Engineer: The target is the SCP domain-containing protein from Necator americanus.

Target sequence: MYQWAPFFLMLAFCRLGNFQEAPSCPENDQFTLNSTIRKQLYDRISKLSKPLKYDCGLESMGGLALNDPNKNMESLKPKKVLTYYVFGQSGANLERAIRLFVGKYRNEIKKLEKEEHFGCNYINANDKHQFICVFE

Starting minibinder: QPDHFILNQLVTDKSGNERLVEIFIIERDDGSFFVDADVPNISDEKKEKIKQTVRETLEKMGYDTSKGITYEFNGDEEQ

The predicted pose of the binder on its target:
Amino acid sequence: MYQWAPFFLMLAFCRLGNFQEAPSCPENDQFTLNSTIRKQLYDRISKLSKPLKYDCGLESMGGLALNDPNKNMESLKPKKVLTYYVFGQSGANLERAIRLFVGKYRNEIKKLEKEEHFGCNYINANDKHQFICVFE
Amino acid sequence: QPDHFILNQLVTDKSGNERLVEIFIIERDDGSFFVDADVPNISDEKKEKIKQTVRETLEKMGYDTSKGITYEFNGDEEQ
């Protein structure tokens, strides 16, 4: 009787482990990124630099910078900041735009040695996909 | 402004159907290139031909390709 319960719990635990890879952030922050986009950016970037951990504060800081009309990045210094803007009308859907952003910076991300945390953000404004990632 | 450009290549897939492949090309700051294309149901031989076309086109446009070109071909790894 209890032999069934331990086996069932082991299977449930394994399934939860497989689905608990994506980082989560509080939904009540002004610049909280969509969780699907966060997962895609996290999955691609964490493969390039495995010591990096996701940081929702850096995500929020990136969101603030992207929403600044002047794109003022002074508050992010001396952190490493990567940005990329691509027109959606040039045939790049969001998934491709993510691939283009990470592909553009693959070598820079792989060279990160001292940074331990990162967070990313995204807006769609002026017919552009606009990305930022902040590393510290 | 975007720093990528697009090539369109007509390619015959494994089923014999002609497909227009959109090829996105980004120059990196170090002078290397990243190339992204959706190529479902396209043979490895045709993928190598796409790579050759990309290199030749970049060289005709005056770019230095000696720093390398890396490719992300999508669609074949999908289930």
């Amino acid at each position: 009787m209890y032999q069934w319960a331990p086996f069932f719990l082991m299977l449930a635990f394994c399934r939860l482990g497989n689905f608990q890879e994506a980082p989560s952030c509080p939904e009540n922050d002004q610049f909280t990124l969509n969780s699907t986009i966060r997962k895609q950016l996290y999955d691609r970037i964490s493969k390039l630099s495995k010591p990096l951990k996701y940081d929702c504060g850096l995500e929020s800081m990136g969101g603030l910078a992207l929403n600044d009309p002047n794109k003022n990045m002074e508050s992010l210094k001396p952190k490493k900041v990567l940005t990329y803007y691509v027109f959606g009308q040039s045939g790049a859907n969001l998934e491709r735009a993510i691939r283009l952003f990470v592909g553009k910076y693959r070598n820079e991300i792989k060279k990160l040695e001292k940074e331990e945390h990162f967070g990313c953000n995204y807006i769609n404004a002026n017919d552009k996909h606009q990305f930022i990632c902040v590393f510290e | 402004q975007p720093d990528h450009f697009i090539l369109n290549q007509l390619v015959t897939d494994k089923s014999g159907n002609e497909r227009l492949v959109e090829i996105f090309i980004i120059e990196r700051d170090d002078g290397s290139f990243f190339v992204d294309a959706d190529v479902p149901n396209i043979s490895d031989e045709k993928k190598e031909k796409i790579k050759q076309t990309v290199r030749e086109t970049l060289e005709k446009m005056g770019y230095d390709t000696s720093k390398g070109i890396t490719y992300e071909f999508n669609g074949d790894e999908e289930q």

Analyst: All structures and effects on binding here are model predictions, with no assay behind them.

Engineer: The first round pairs D36R with A37I. Binder D36 forms salt bridges with target R96 and R99 and rests against L100, while binder A37 grazes R96. Would the complex be more or less stable?

Analyst: Far less stable, by prediction, with no reliable binding pose. Putting arginine beside two target arginines probably turns attraction into repulsion, though A37I may contribute.

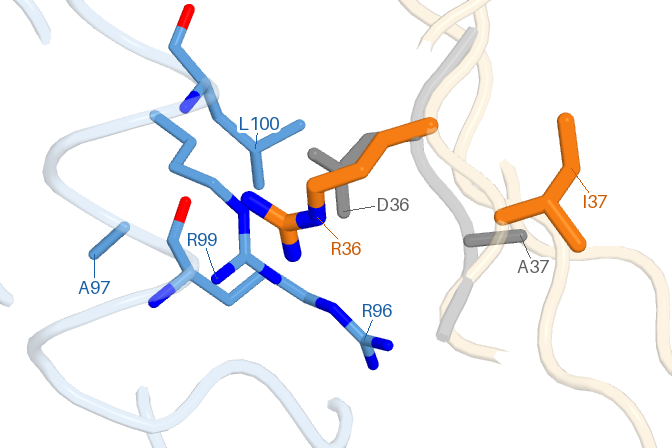
D36R and A37I overlaid on the earlier pose, with old side chains gray, new ones orange and target R96, A97, R99 and L100 blue. These views use one predicted model apiece and draw its polar contacts as dashes; the text goes by what most predictions agree on, which may be fewer bonds.

Engineer: Binder loop residue D3 makes a salt bridge with target K104. Is D3I an improvement?

Analyst: No, predicted binding is about the same. Isoleucine finds no lasting partner, but binder D29 takes up a bridge to K104, which may compensate.

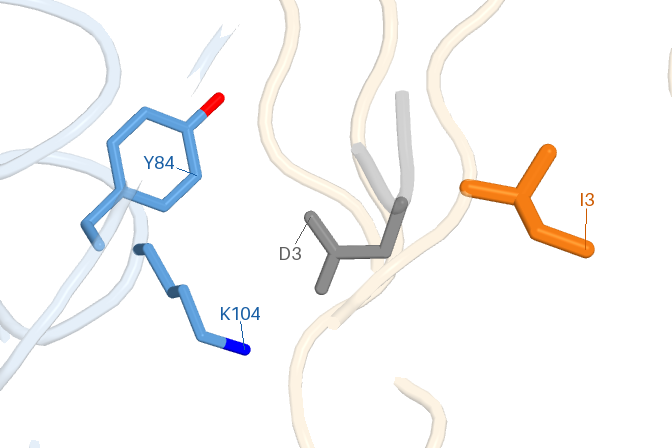
D3I near target Y84 and K104.

Engineer: Binder D29, in a loop, sits near the like charge of target E108. Would D29S disrupt binding?

Analyst: No, modelled binding looks undisturbed. Serine hydrogen-bonds to E108, but easing the repulsion apparently isn't enough to help.

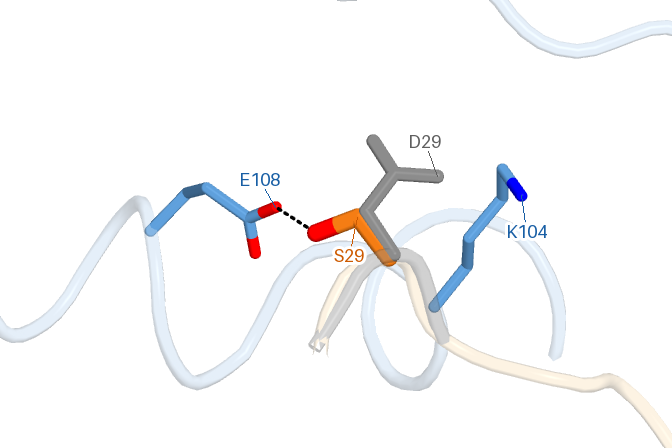
D29S near target K104 and E108.

Engineer: D3F with D36R replaces the binder aspartates that bridge to target K104, R96 and R99. Better, worse or tie?

Analyst: Far worse in the prediction, and the binder cannot be placed with confidence. Both rounds containing D36R end this way, casting suspicion on it without isolating it.

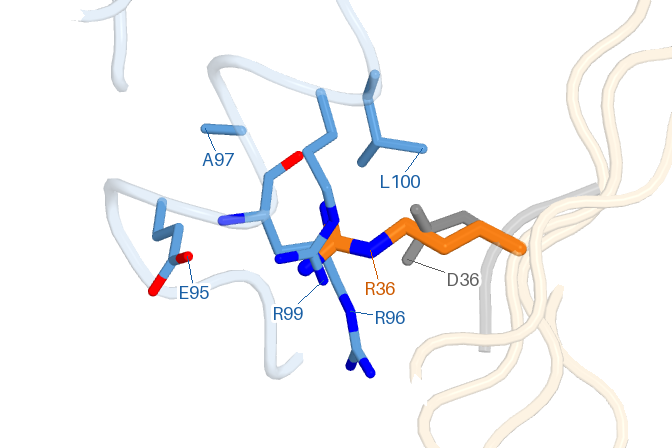
D36R overlaid on the earlier pose, near target R96, R99 and L100.

Engineer: Binder loop residue P2 has no steady contact. Would P2F raise or lower binding?

Analyst: Neither is expected. Phenylalanine also finds nothing to hold, and the starting design remains the best so far.

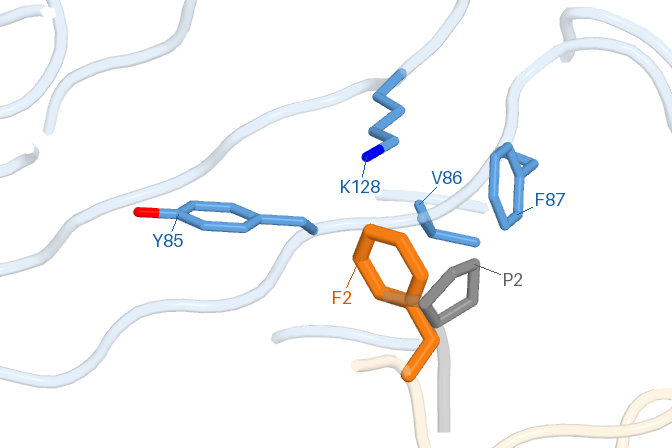
P2F with target Y85, V86, F87 and K128.

Engineer: E72, on the binder's fourth strand, forms a salt bridge with target R44. Would E72D make the complex more or less stable?

Analyst: More stable, as computed, so it is carried forward. The shorter acid only brushes target R44 and R99. Binder D36 and D38 now pack against R99, and binder E77 against target R106, while binder E22 and D38 lose their salt bridges to target R96. The benefit may come from this resettling of the interface.

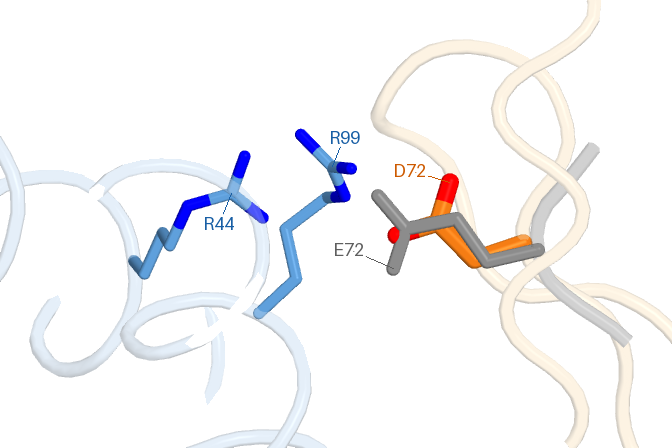
E72D with target R44 and R99.

Engineer: In a binder loop, A37 grazes target R96, and D38 packs against target R99 and pairs with its charge. Does A37Y with D38L improve on the best design so far?

Analyst: No, it is a large predicted regression, leaving no dependable pose. Losing the acid beside R99 could explain it, as could crowding by tyrosine.

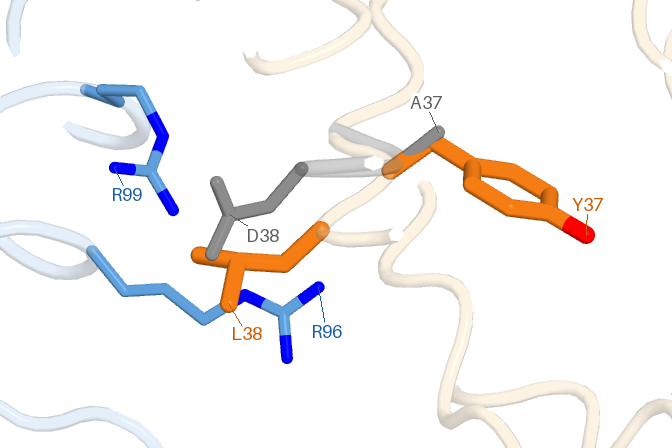
A37Y and D38L near target R96 and R99.

Engineer: H4, on the binder's first strand, lightly touches target V86 and S90, while binder loop residue V39 has no stable contact. Would H4I with V39A disrupt binding?

Analyst: No, it enhances predicted binding, and both replacements join E72D. I4 skims target Y84, V86 and L100, and A39 still has no partner. Isoleucine may suit that hydrophobic patch, but such faint contacts explain little, and neither replacement can take sole credit.

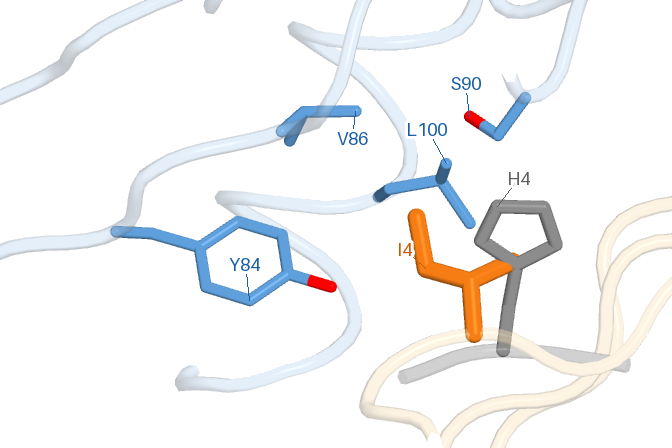
H4I near target Y84, V86, S90 and L100.

Engineer: R28, on the binder's second strand, hydrogen-bonds to the backbone of target G103 and lies against K104. Is R28L better, worse or a tie?

Analyst: Much worse, the model says. Leucine still packs against K104, but its side chain cannot donate a hydrogen bond. Arginine's combination of reach, packing and a polar tip seems to matter.

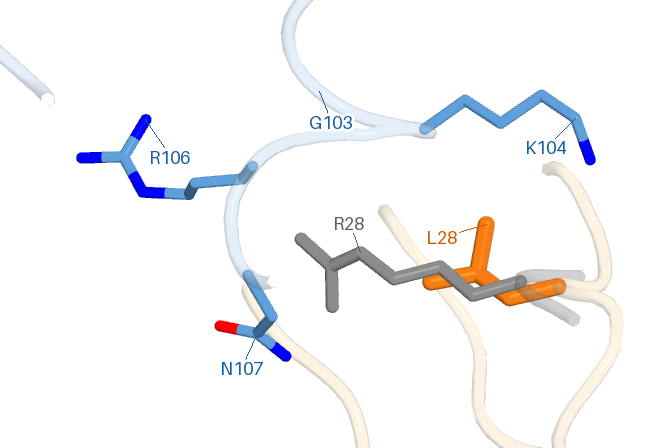
R28L near target G103, K104, R106 and N107.

Engineer: On the binder's third strand, D36 has salt bridges to target R96 and R99. Would D36N raise or lower binding?

Analyst: Lower it sharply, by prediction. Asparagine hydrogen-bonds to R96 and packs against it and target L100, but both salt bridges are gone. Since its size is nearly the same, negative charge is probably what counts, which also fits the D36R rounds.

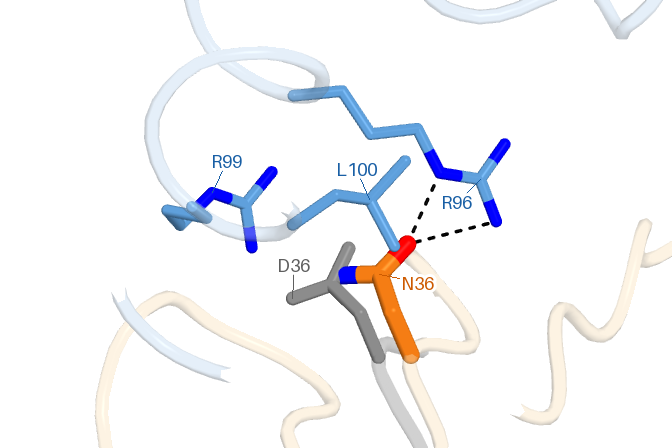
D36N near target R96, R99 and L100.

Engineer: In the best design so far, binder D29 bridges to target K104 but remains near E108. With D29P, is the complex more or less stable?

Analyst: More stable in the model, and the replacement is kept. Proline nestles against target K104, Y105 and E108. Binder E27 gains a backbone hydrogen bond to K104, and binder D30 a hydrogen bond to target N107, although it nears E108's like charge. Serine removed the charge at this position without benefit, so proline's fit and rigidity are the likelier causes.

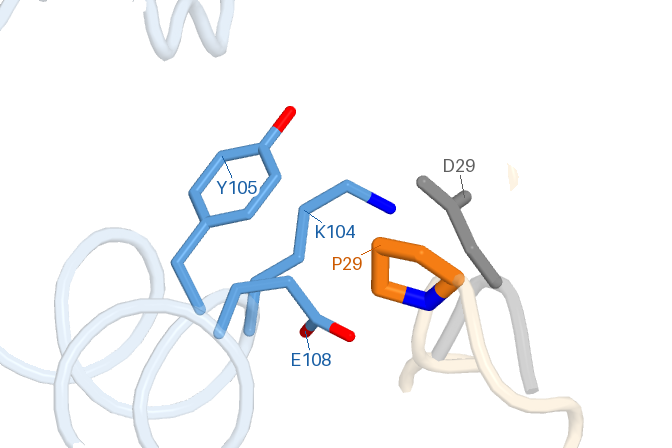
D29P with target K104, Y105 and E108.

Engineer: R28Y with P29E replaces that proline and the binder arginine touching target G103 and K104. Is this an improvement?

Analyst: No, computed binding falls steeply, and the binder shifts position. Tyrosine keeps a hydrogen bond to G103 but loses the K104 packing, and glutamate makes no lasting contact. Binder F24 also leaves target G91 and A92. Either replacement could be responsible.

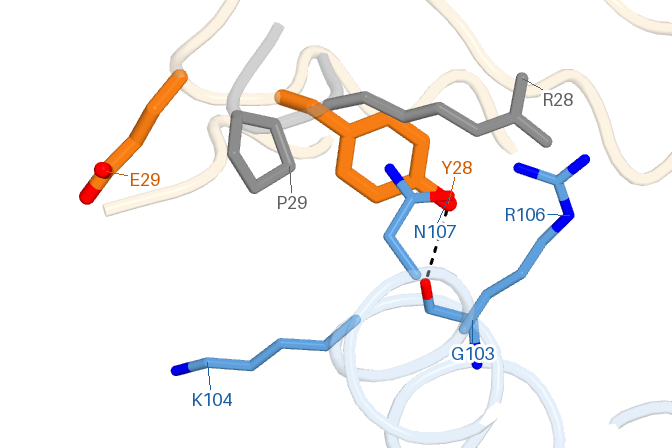
R28Y and P29E near target G103, K104, R106 and N107, with the old binder overlaid on the new pose.

Engineer: E27, on the binder's second strand, has that backbone hydrogen bond to target K104. Would E27D disrupt binding?

Analyst: No, predicted binding is about level, so E27 stays. Aspartate keeps the bond and adds a salt bridge to K104. Binder D30 and F34 lose contact with target N107 and L100, respectively, perhaps cancelling the gain.

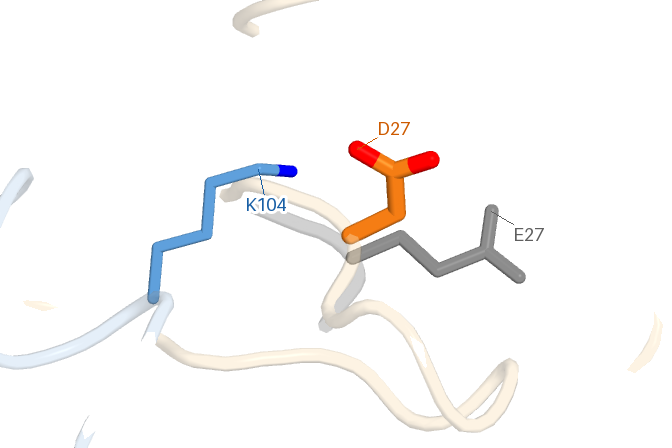
E27D beside target K104.

Engineer: R28D puts an acid where the binder's arginine meets target G103 and K104. Better, worse or tie?

Analyst: Far worse, as modelled, with no trustworthy pose. Aspartate is short and cannot donate a hydrogen bond to a backbone carbonyl, so it probably does neither of arginine's jobs.

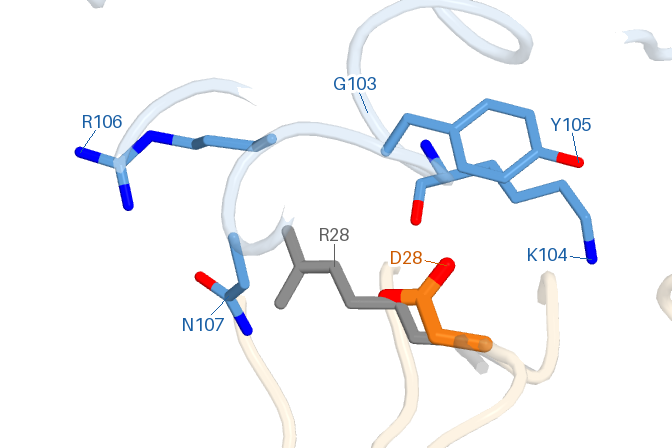
R28D overlaid on the earlier pose, near target G103 through N107.

Engineer: Binder P29 sits against target K104, Y105 and E108. Would P29W raise or lower binding?

Analyst: It is expected to lower it greatly. Tryptophan retains only the Y105 contact, suggesting that bulk cannot substitute for proline's compact shape and constrained backbone.

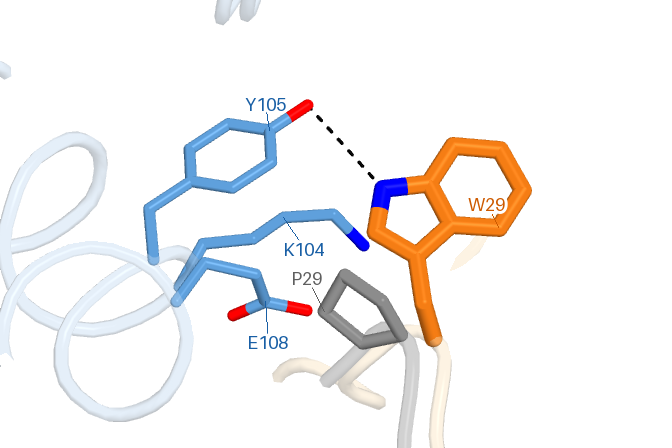
P29W with target K104, Y105 and E108.

Engineer: I26, on the binder's second strand, packs against target L100 and K104. Would I26A leave the complex more or less stable?

Analyst: Much less stable, by prediction. Alanine merely grazes target Y84 and is probably too small to cover the nonpolar surface that isoleucine buries.

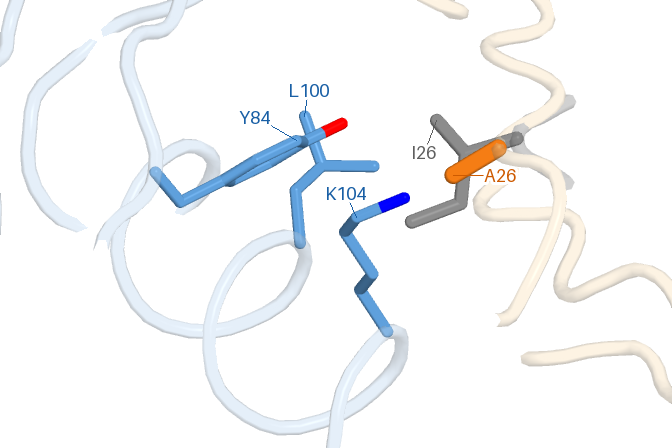
I26A near target Y84, L100 and K104.

Engineer: Which design is best overall?

Analyst: The one carrying H4I, D29P, V39A and E72D. It is predicted to bind far better than the start, with a confidently modelled interface.

Final sequence: QPDIFILNQLVTDKSGNERLVEIFIIERPDGSFFVDADAPNISDEKKEKIKQTVRETLEKMGYDTSKGITYDFNGDEEQ

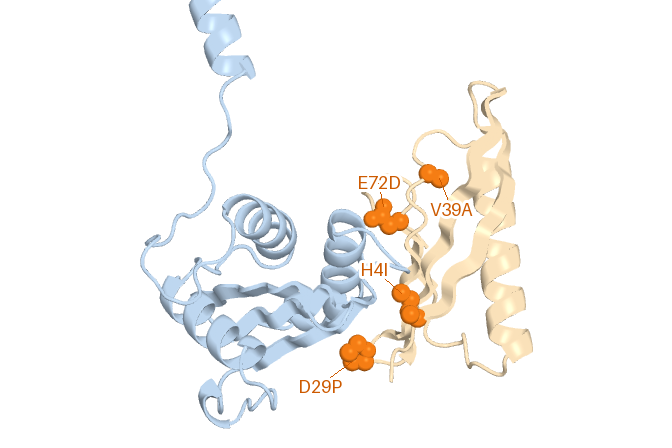
The final complex, with the target pale blue, the binder pale orange and side chains that differ from the start as orange spheres.

Engineer: What does this target want from a binder?

Analyst: The predictions favor acids facing the target's helical R96 and R99, clearly at binder position 36 and more tentatively at 38. They favor a substantial hydrophobic side chain at 26 against target L100 and K104, arginine at 28 reaching the backbone of target G103, and proline at 29 against target K104, Y105 and E108. Binder F24 and F34 also cover L100, and binder E77 pairs with target R106, though none of those three is varied.

At the margins, the predictions prefer aspartate at binder position 72, and I4 together with A39. They argue against neutralizing or reversing the charge at 36, shrinking 26, putting leucine or an acid at 28, or placing a bulky ring at 29.